Researcher: The target is leucyl/phenylalanyl-tRNA--protein transferase from Deinococcus radiodurans.

Target sequence: MLAHMPAARTFLQHPDPLTREIAEGYAGGSFLMDNGDGLRWYGVPGRALVPLTEDAGLHVARRMRRELKHFRPSVDLAFDEVIAGCRGHLPGSPERDGEWISDELVEIYQHLHTTGLAHSFEVWQGDELAGGVLGLALGGAFIAESKFHRLTNGSKAALIHLAEHLDRQGFALLDAQIQNPHLATLGVYEVTDKEYRRLLRRALALDVEL

Starting antibody Fv, numbered sequentially along each chain: VH: QVQLQESGPGLVKPSQTLSLTCSFSGFSLSTEGVGVGWIRQPSGKGLEWLAYIYWDDDKSYNPSLKSRLTISKDTSKNQVSLKITSVTAADTAVYFCARDLESDFRGWYEFDYWGQGTLVTVSS VL: DIQMTQSTSSLSASVGDRVTITCRASQGISNYLSWYQQKPGKAVKLLIYAASTLQSGVPSRFSGSGSGTDYTLTISSLQQEDFATYFCQQYYSYPWTFGQGTKLEIK

Computed backbone of the complex, before any changes:
């Protein structure tokens, strides 16, 4: 029972020192990257958040809503493949700018997966892995670390299905860290670092499961 | 071998509609994450972003110009078009198209390939 | 909007010189900055992204540095083909904005 309780307290008090250290950094509002000079903690003054529902501002065009039916979601079925996809290393995936996920960071994600902090969210067309999201589940917050596609719309479908799944599970927060114009078309919005930390503390108090 | 090339009218009279076409090769706008944008440079001034269109037909426009801009794509022809209505002398510029690759939530953004630009002059 | 300022509009230098071009953001941009090279009649080229990462195919004499609001492009030993206009661009916050450019001229 204890091994599948992803409540923030479980990880902040986890017996594994690395899991505790990473959970503490994310609980404080930072995120981890390796931009070629080693692993470092980052923060941004404007944090990008994904609305979980259309009522909250998530924009899903009717065309995309029909396309979503062709993508079957799952959790933790293809963790290593999702990491490889996010790095542009999965056969059939487009080359991409995923260089911030160093070999050292891959080992960290794999370790965090064994302790229950790191997860993959997949979307499939038939037996094909179409896309996915790599992230951390910390209480009622999901920190979406990276995403990829192998099939057209797989990355967008994975993000939308993830938002809807998180809503059904009672999550409060889907964190995309850094805004860009395409995310903005989906209704992704920025909050100040102060507001992010306030929202994060409330999300961390929730006892929900991915 | 990613290449983009702009084409336009060269000279446009005030109040008319300016139409621009970006033709590209070496990539497809049907590929997820791929976008094409328009940037202009008025004489003696800096670069100004105008509009983007993405593989999923989602569009972004510079808010100060939004009411005058229309961007569209023809994926089968590898073309993106921009229209600017009601032009004035302030629209005289070199117009560029460039490729945008959407990445993940922390990917480094850049316009990695640009066209050579096409000069458009608005004059009576 | 985040404003990008290149305080020097024109810079004269000789082949072999070390040249530094600066760019300042109106607020912190967390290294979300690119440098571009523009030559008349030619496609604009991306040189540097993420403030310091060299684009594939760009000569190693180009480098980028900086943090927060202050960023620099350095050419360690200027070559004849490097005479061009250089622009910075932030992509930290929408809308993405450019500096006005620094023209590098032959002395």
């Amino acid at each position: 029972m204890l091994a599948h309780m992803p409540a923030a307290r479980t990880f902040l008090q986890h017996p594994d020192p690395l899991t505790r250290e990473i959970a503490e950094g994310y609980a404080g509002g930072s995120f981890l990257m390796d931009n070629g000079d080693g692993l470092r903690w980052y923060g941004v003054p404007g944090r990008a958040l994904v609305p979980l529902t259309e009522d909250a501002g998530l924009h899903v065009a009717r065309r995309m809503r029909r396309e979503l039916k062709h993508f079957r979601p799952s959790v933790d079925l293809a963790f290593d493949e999702v990491i490889a996809g996010c790095r542009g290393h999965l056969p059939g995936s487009p080359e991409r700018d995923g260089e911030w996920i160093s070999d050292e960071l891959v080992e960290i994600y794999q370790h965090l997966h064994t302790t229950g902090l790191a997860h993959s969210f997949e979307v499939w067309q038939g037996d094909e892995l179409a896309g996915g999201v790599l992230g951390l589940a910390l209480g009622g917050a999901f920190i979406a670390e990276s995403k990829f596609h192998r099939l057209t719309n797989g990355s967008k479908a994975a993000l939308i299905h993830l938002a809807e799944h998180l809503d059904r599970q009672g999550f409060a927060l889907l964190d995309a860290q850094i805004q860009n114009p395409h995310l903005a078309t989906l209704g992704v919005y920025e909050v100040t670092d102060k507001e992010y930390r306030r929202l994060l503390r409330r999300a961390l108090a929730l006892d929900v499961e991915l | 071998q990613v290449q983009l090339q702009e084409s336009g009218p060269g000279l446009v009279k005030p109040s008319q509609t300016l139409s621009l076409t970006c033709s590209f090769s070496g990539f497809s706008l049907s590929t997820e994450g791929v976008g094409v944008g328009w940037i202009r440079q008025p004489s003696g001034k800096g670069l100004e972003w105008l509009a983007y269109i993405y593989w999923d037909d989602d569009k972004s426009y510079n808010p100060s110009l939004k009411s005058r801009l229309t961007i569209s794509k023809d994926t089968s022809k590898n073309q993106v078009s921009l229209k600017i209505t009601s032009v004035t002398a302030a629209d005289t510029a070199v117009y560029f198209c460039a490729r945008d690759l959407e990445s993940d939530f922390r990917g480094w953004y850049e316009f990695d390939y640009w066209g050579q630009g096409t000069l458009v002059t608005v004059s009576s | 909007d985040i404003q990008m300022t290149q305080s020097t509009s024109s810079l004269s230098a000789s082949v072999g010189d070390r040249v530094t071009i600066t760019c300042r953001a109106s607020q912190g941009i967390s290294n979300y900055l690119s440098w571009y090279q523009q030559k008349p009649g030619k496609a604009v080229k991306l040189l540097i992204y993420a403030a310091s990462t060299l684009q594939s195919g760009v000569p190693s004499r180009f480098s980028g540095s900086g943090s927060g609001t202050d960023y620099t492009l350095t050419i360690s030993s200027l070559q004849q083909e490097d005479f061009a206009t250089y622009f910075c661009q932030q992509y930290y916050s929408y809308p993405w904005t450019f500096g006005q450019g620094t023209k590098l001229e032959i002395k």

Modeller: All structures and outcomes here are computed predictions about the interface, not measurements.

Researcher: Round one is heavy Leu101Lys/Ser103Tyr. The leucine has no stable contact, and the serine's backbone hydrogen-bonds to target Lys147. What happens?

Modeller: The pair scores far below the start, which remains the incumbent. No reliable binding arrangement emerges, so contacts cannot explain why.

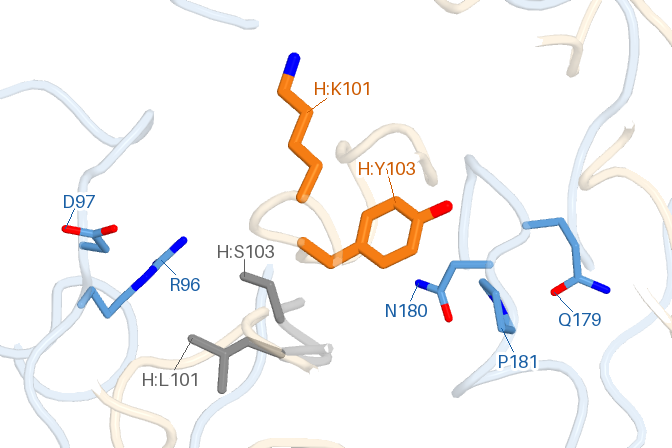
Heavy Leu101Lys/Ser103Tyr near target Arg96 and Asn180, with old side chains gray, new ones orange and target residues blue. Each close-up shows one of several predicted models, with close polar atoms joined by dashes; the text goes by what most predictions agree on, which may be fewer bonds.

Researcher: What about heavy Glu102Tyr/Ser103Tyr? The glutamate forms a salt bridge with target Lys147 and touches His182.

Modeller: The predicted effect is neutral, so the start stays. Heavy Tyr102 lies against target Asn180, Pro181 and His182, and heavy Tyr103 against target Pro94 and His149. This tolerance casts suspicion on round one's lysine.

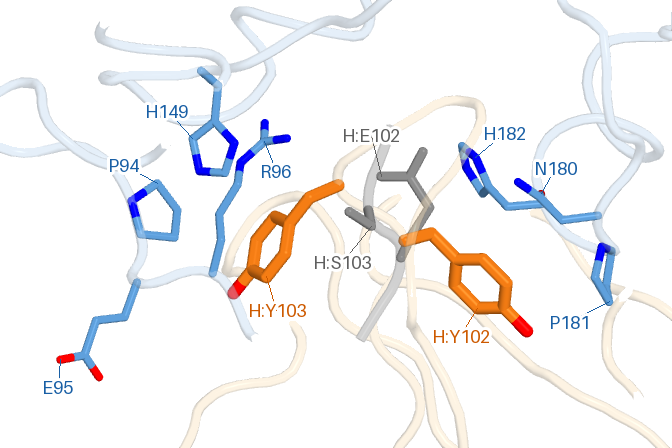
Heavy Glu102Tyr/Ser103Tyr with target Pro94, His149 and Asn180 to His182.

Researcher: And heavy Ser103Tyr with light Thr53Lys/Ser93Lys? The threonine has no regular partner, and light Ser93 grazes target Glu190.

Modeller: This scores level and is not kept. Heavy Tyr103 engages target Glu95 and Arg96, and light Lys53 bonds to target Glu99's backbone. Light Lys93 only brushes target Glu190. Extra contacts alone evidently guarantee nothing.

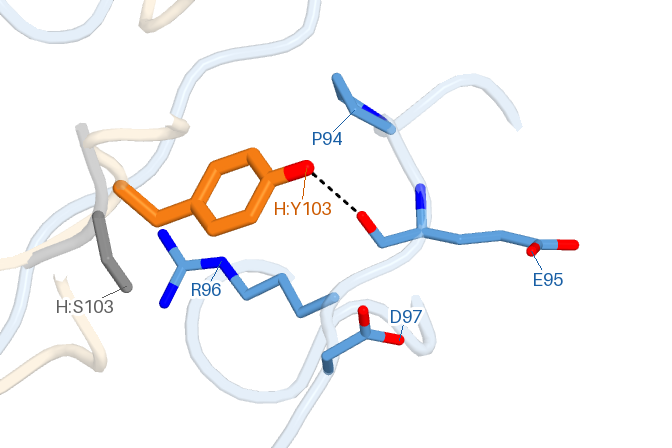
Heavy Ser103Tyr beside target Pro94 to Asp97.

Researcher: Next, heavy Ser103Tyr accompanies light Ala50Lys/Ser93Asn. The alanine makes no lasting contact.

Modeller: The calculation favors this set, which becomes the incumbent. Heavy Tyr103 rests on target Arg96, while light Lys50 and Tyr49 hydrogen-bond to target Gly98's backbone. Light Asn93 remains marginal. The lysine's reach may help, though its contribution is not isolated.

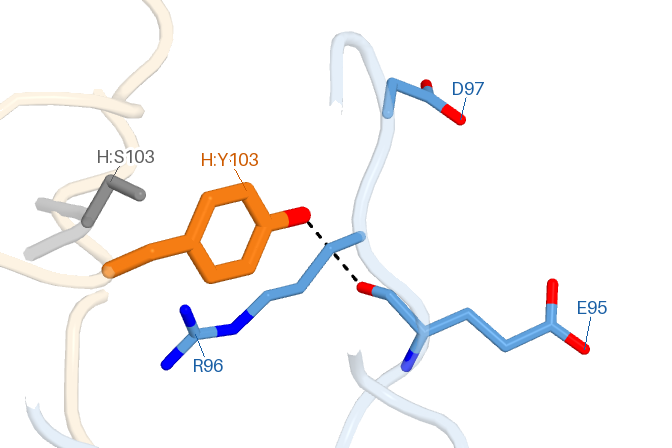
Heavy Ser103Tyr beside target Glu95, Arg96 and Asp97.

Researcher: How about heavy Tyr109Arg with light Lys50Ala/Asn93Lys? The tyrosine lacks a steady partner, the old lysine holds target Gly98, and the asparagine skims target Glu190.

Modeller: They are expected to hurt and are dropped. Heavy Arg109 pairs with target Asp97 and light Lys93 touches target Glu190, but light Ala50 loses contact. That loss may outweigh the gains.

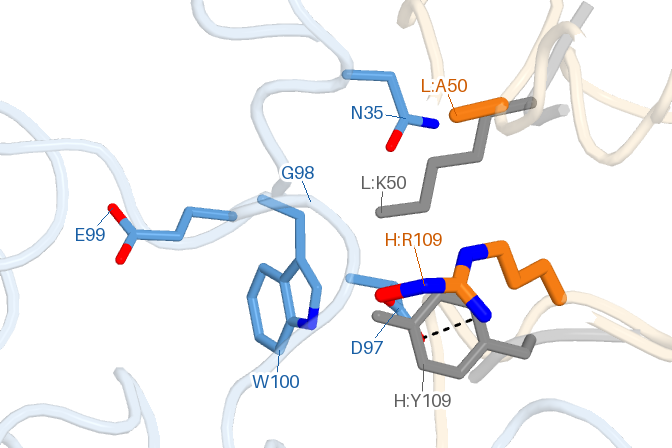
Light Lys50Ala and heavy Tyr109Arg near target Asn35, Asp97 and Gly98.

Researcher: What does light Tyr94Trp do alone? The tyrosine sits against target Pro181.

Modeller: It scores above the incumbent and is adopted. The tryptophan covers target Gln179 as well as Pro181, so its larger ring probably packs more fully on this patch.

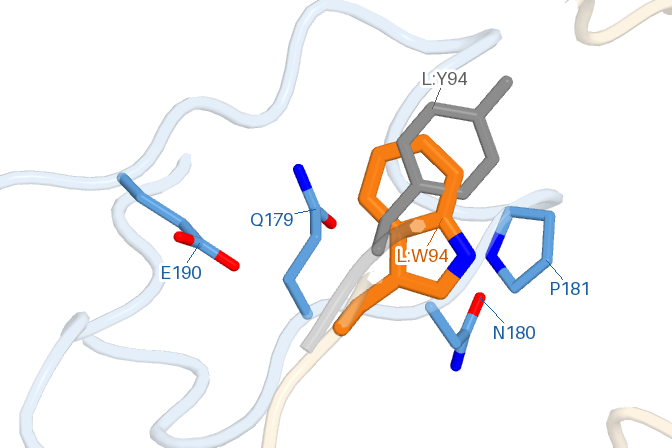
Light Tyr94Trp with target Gln179, Pro181 and Glu190.

Researcher: Now heavy Glu110Lys with light Trp94Tyr. The glutamate lies near the like charge of target Asp97, and the tryptophan covers target Gln179 and Pro181.

Modeller: The predicted effect is probably negative, so the incumbent stays. Heavy Lys110 gains a salt bridge to target Asp97, and light Tyr94 keeps the tryptophan's partners. The smaller ring may cost more than the bridge returns.

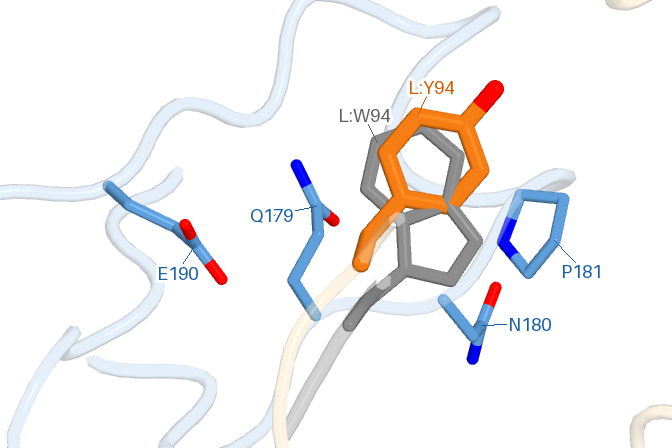
Light Trp94Tyr with target Gln179, Asn180 and Pro181.

Researcher: Consider heavy Tyr54Ser/Phe105Val with light Asn31Ile/Lys50His. The tyrosine touches target Pro181 and His182, and the phenylalanine nestles among target Ala144, Leu159, Ala176 and Leu183. The asparagine has no stable partner, while the lysine now bonds to target Asn35.

Modeller: This is strongly disfavored and discarded, with no dependable pose. Shrinking both aromatics plausibly removes important packing, but the substitutions cannot be judged separately.

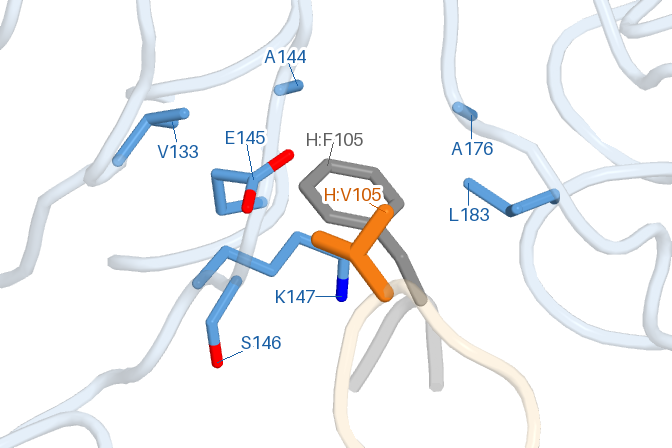
Heavy Phe105Val among target Ala144, Ala176 and Leu183.

Researcher: What of heavy Glu102Thr/Asp104Glu/Arg106Ile with light Trp94His? On the target, the glutamate currently meets Asn180 and His182, the aspartate Arg96 and Ser146, and the tryptophan Gln179 and Pro181. The arginine bridges to target Glu145 and lies against Phe31, Met33 and Trp100.

Modeller: It scores far below the incumbent, which stands. The antibody cannot be placed confidently. Disrupted charge pairing in heavy CDR3 is one possible cause.

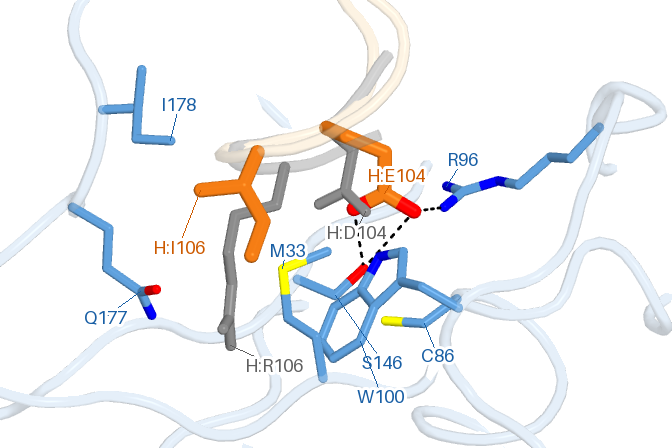
Heavy Asp104Glu/Arg106Ile near target Met33, Arg96, Trp100 and Ser146.

Researcher: And heavy Thr31Lys with light Trp94Tyr? The threonine has no consistent contact, and the tryptophan still covers target Gln179 and Pro181.

Modeller: The calculation probably disfavors this, and it is not kept. Heavy Lys31 hardly reaches target Thr152, and light Tyr94 touches only target Pro181. That again suggests a preference for the larger ring.

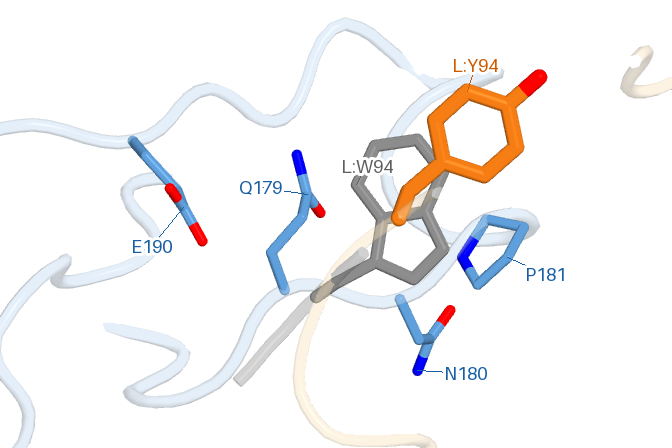
Light Trp94Tyr beside target Gln179 and Pro181.

Researcher: Next is heavy Tyr109Pro with light Thr53Lys/Asn93Lys/Trp96Arg. Here the tyrosine touches target Asn180, the asparagine target Pro45, and the tryptophan target Asn180 and Pro181. The threonine remains unengaged.

Modeller: The predicted effect is strongly positive, making this the incumbent. Light Lys93 forms a salt bridge with target Glu190, and light Lys53 bonds to target Asn35's backbone. Heavy Pro109 and light Arg96 make little contact. The lysines may contribute, yet both appear in round three without a gain, so context, perhaps proline shaping the loop, seems to matter.

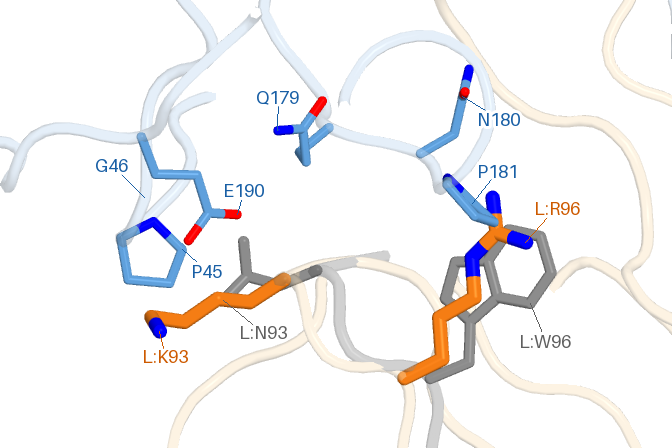
Light Asn93Lys/Trp96Arg near target Pro45, Pro181 and Glu190.

Researcher: How does heavy Lys59His/Phe105Tyr/Arg106Asp with light Gln27Ala fare? The lysine grazes target Thr185, the phenylalanine fills its pocket, the arginine pairs with target Glu145, and the glutamine touches target Pro45.

Modeller: It is expected to hurt greatly and is dropped, yielding no trustworthy pose. An acid facing target Glu145 and a hydroxyl in a largely nonpolar pocket could both be costly.

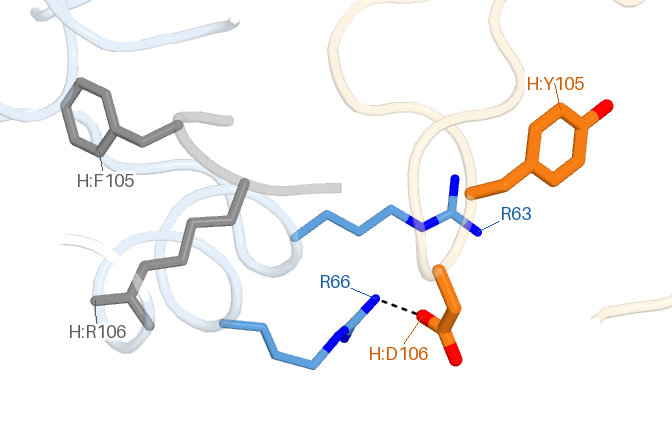
Heavy Phe105Tyr/Arg106Asp near target Arg63 and Arg66, with the old binder overlaid on the new pose.

Researcher: Then heavy Asp58Glu/Arg106Leu with light Tyr92Leu/Trp94Asn? On the target, the aspartate engages Lys156 and Thr185, the arginine Glu145, the tyrosine Gly43 to Pro45, and the tryptophan Gln179, Pro181 and Glu190.

Modeller: The incumbent stays, as this scores far below it. With the pose uncertain, lost charge pairing and aromatic packing are only suspected causes.

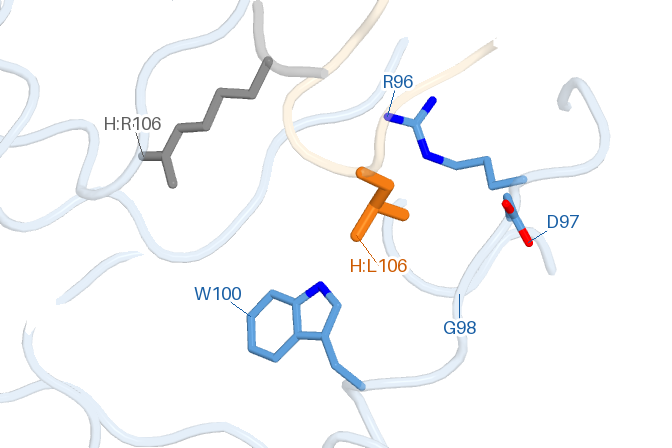
Heavy Arg106Leu near target Arg96 and Trp100, with the old binder overlaid on the new pose.

Researcher: What about heavy Asp58Glu/Glu110Asp with light Lys50Arg/Arg96Tyr? Heavy Asp58 holds target Lys156 and Thr185, and heavy Glu110 now lacks a partner. Light Lys50 bonds to target Asn35, and light Arg96 skims target Gln179 to Pro181.

Modeller: This is expected to help and becomes the incumbent. Heavy Glu58 keeps its partners and adds a hydrogen bond to target His59. Light Tyr96 bonds to target Gln179's backbone and rests on Asn180 and Pro181. Light Arg50 adds packing against target Asn35, while heavy Asp110 stays unengaged. Longer reach and closer fit may share the credit.

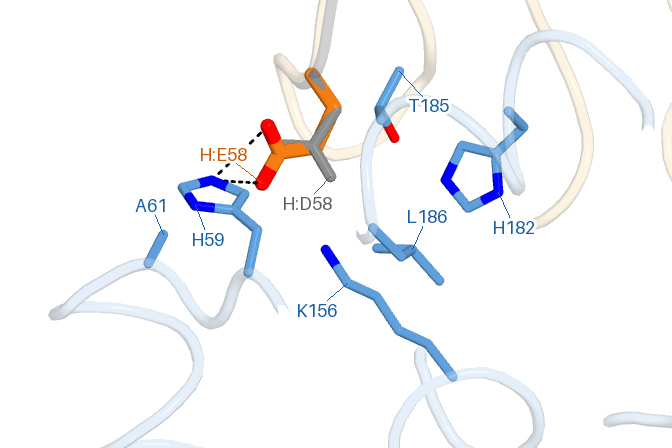
Heavy Asp58Glu with target His59, Lys156 and Thr185.

Researcher: And heavy Asp100Tyr with light Arg50Lys? The aspartate just reaches target Pro181, and the arginine holds target Asn35.

Modeller: The calculation shows no real preference, so the incumbent remains. Heavy Tyr100 bonds to target Asn180 and touches Pro181, and light Lys50 keeps the hydrogen bond. Heavy Glu58 loses its bridge to target Lys156, perhaps offsetting the gains.

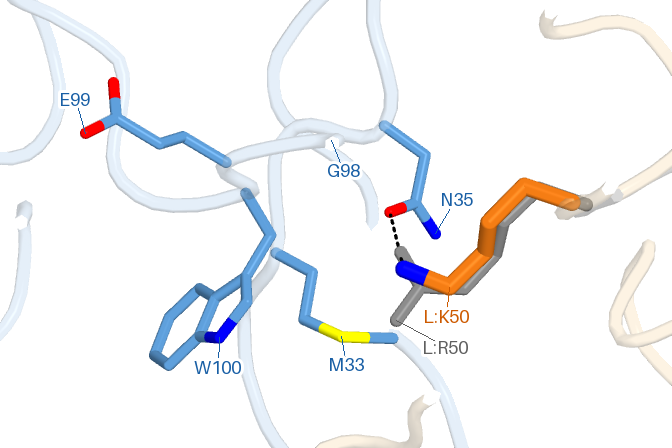
Light Arg50Lys near target Met33, Asn35 and Gly98.

Researcher: What does heavy Glu102Tyr do alone? The glutamate bonds to target Asn180 and touches His182.

Modeller: It scores about level and is not adopted. The ring lies along target Asn180 to His182, apparently trading a hydrogen bond for comparable packing.

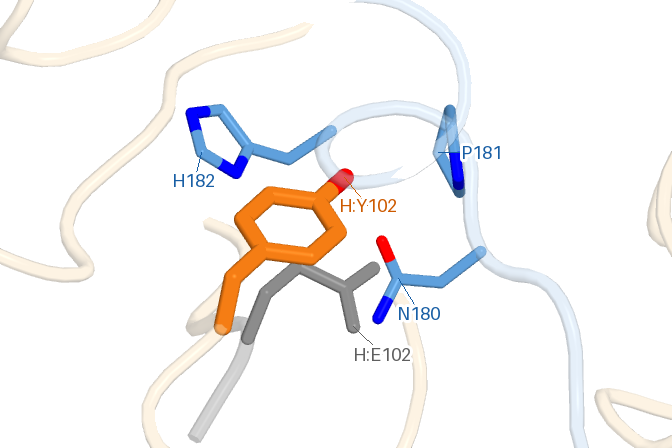
Heavy Glu102Tyr beside target Asn180, Pro181 and His182.

Researcher: Which design comes out best?

Modeller: Round fourteen's, which scores far above the start. It carries heavy Asp58Glu/Ser103Tyr/Tyr109Pro/Glu110Asp and light Ala50Arg/Thr53Lys/Ser93Lys/Tyr94Trp/Trp96Tyr.

Its sequence: VH: QVQLQESGPGLVKPSQTLSLTCSFSGFSLSTEGVGVGWIRQPSGKGLEWLAYIYWDDEKSYNPSLKSRLTISKDTSKNQVSLKITSVTAADTAVYFCARDLEYDFRGWPDFDYWGQGTLVTVSS VL: DIQMTQSTSSLSASVGDRVTITCRASQGISNYLSWYQQKPGKAVKLLIYRASKLQSGVPSRFSGSGSGTDYTLTISSLQQEDFATYFCQQYYKWPYTFGQGTKLEIK

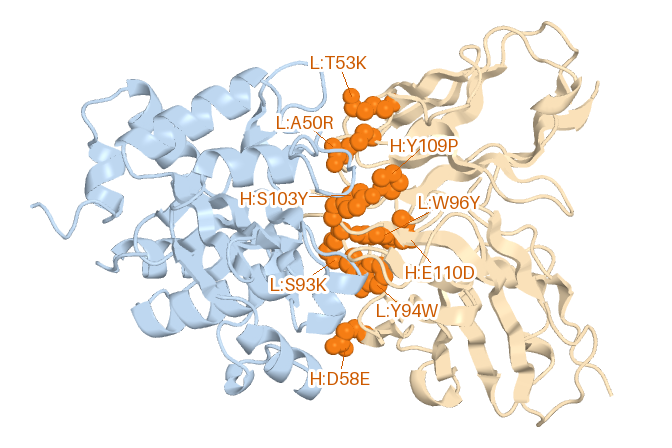
The final complex, with the target pale blue, the binder pale orange and side chains that differ from the start as orange spheres.

Researcher: What does this target want from a binder?

Modeller: The predictions favor a preserved heavy CDR3 core: acidic Asp104 facing target Arg96, aromatic heavy Phe105 in the nonpolar pocket, and basic heavy Arg106 facing target Glu145. Acids at heavy 32, 56 and 58 surround target Lys156, while aromatics at heavy 54 and 55 and light 94 and 96 cover target Gln179 to His182.

Tryptophan at light 94 is the only individually isolated gain. Long basic side chains at light 50 and 53, near target Asn35, and light 93, near target Glu190, are favored within combinations. Heavy 102 accepts glutamate or tyrosine.

The calculation argues against replacing heavy Phe105 or Arg106, although those substitutions always come with others. It also cautions against giving up existing packing or hydrogen bonds merely to gain a salt bridge to target Asp97.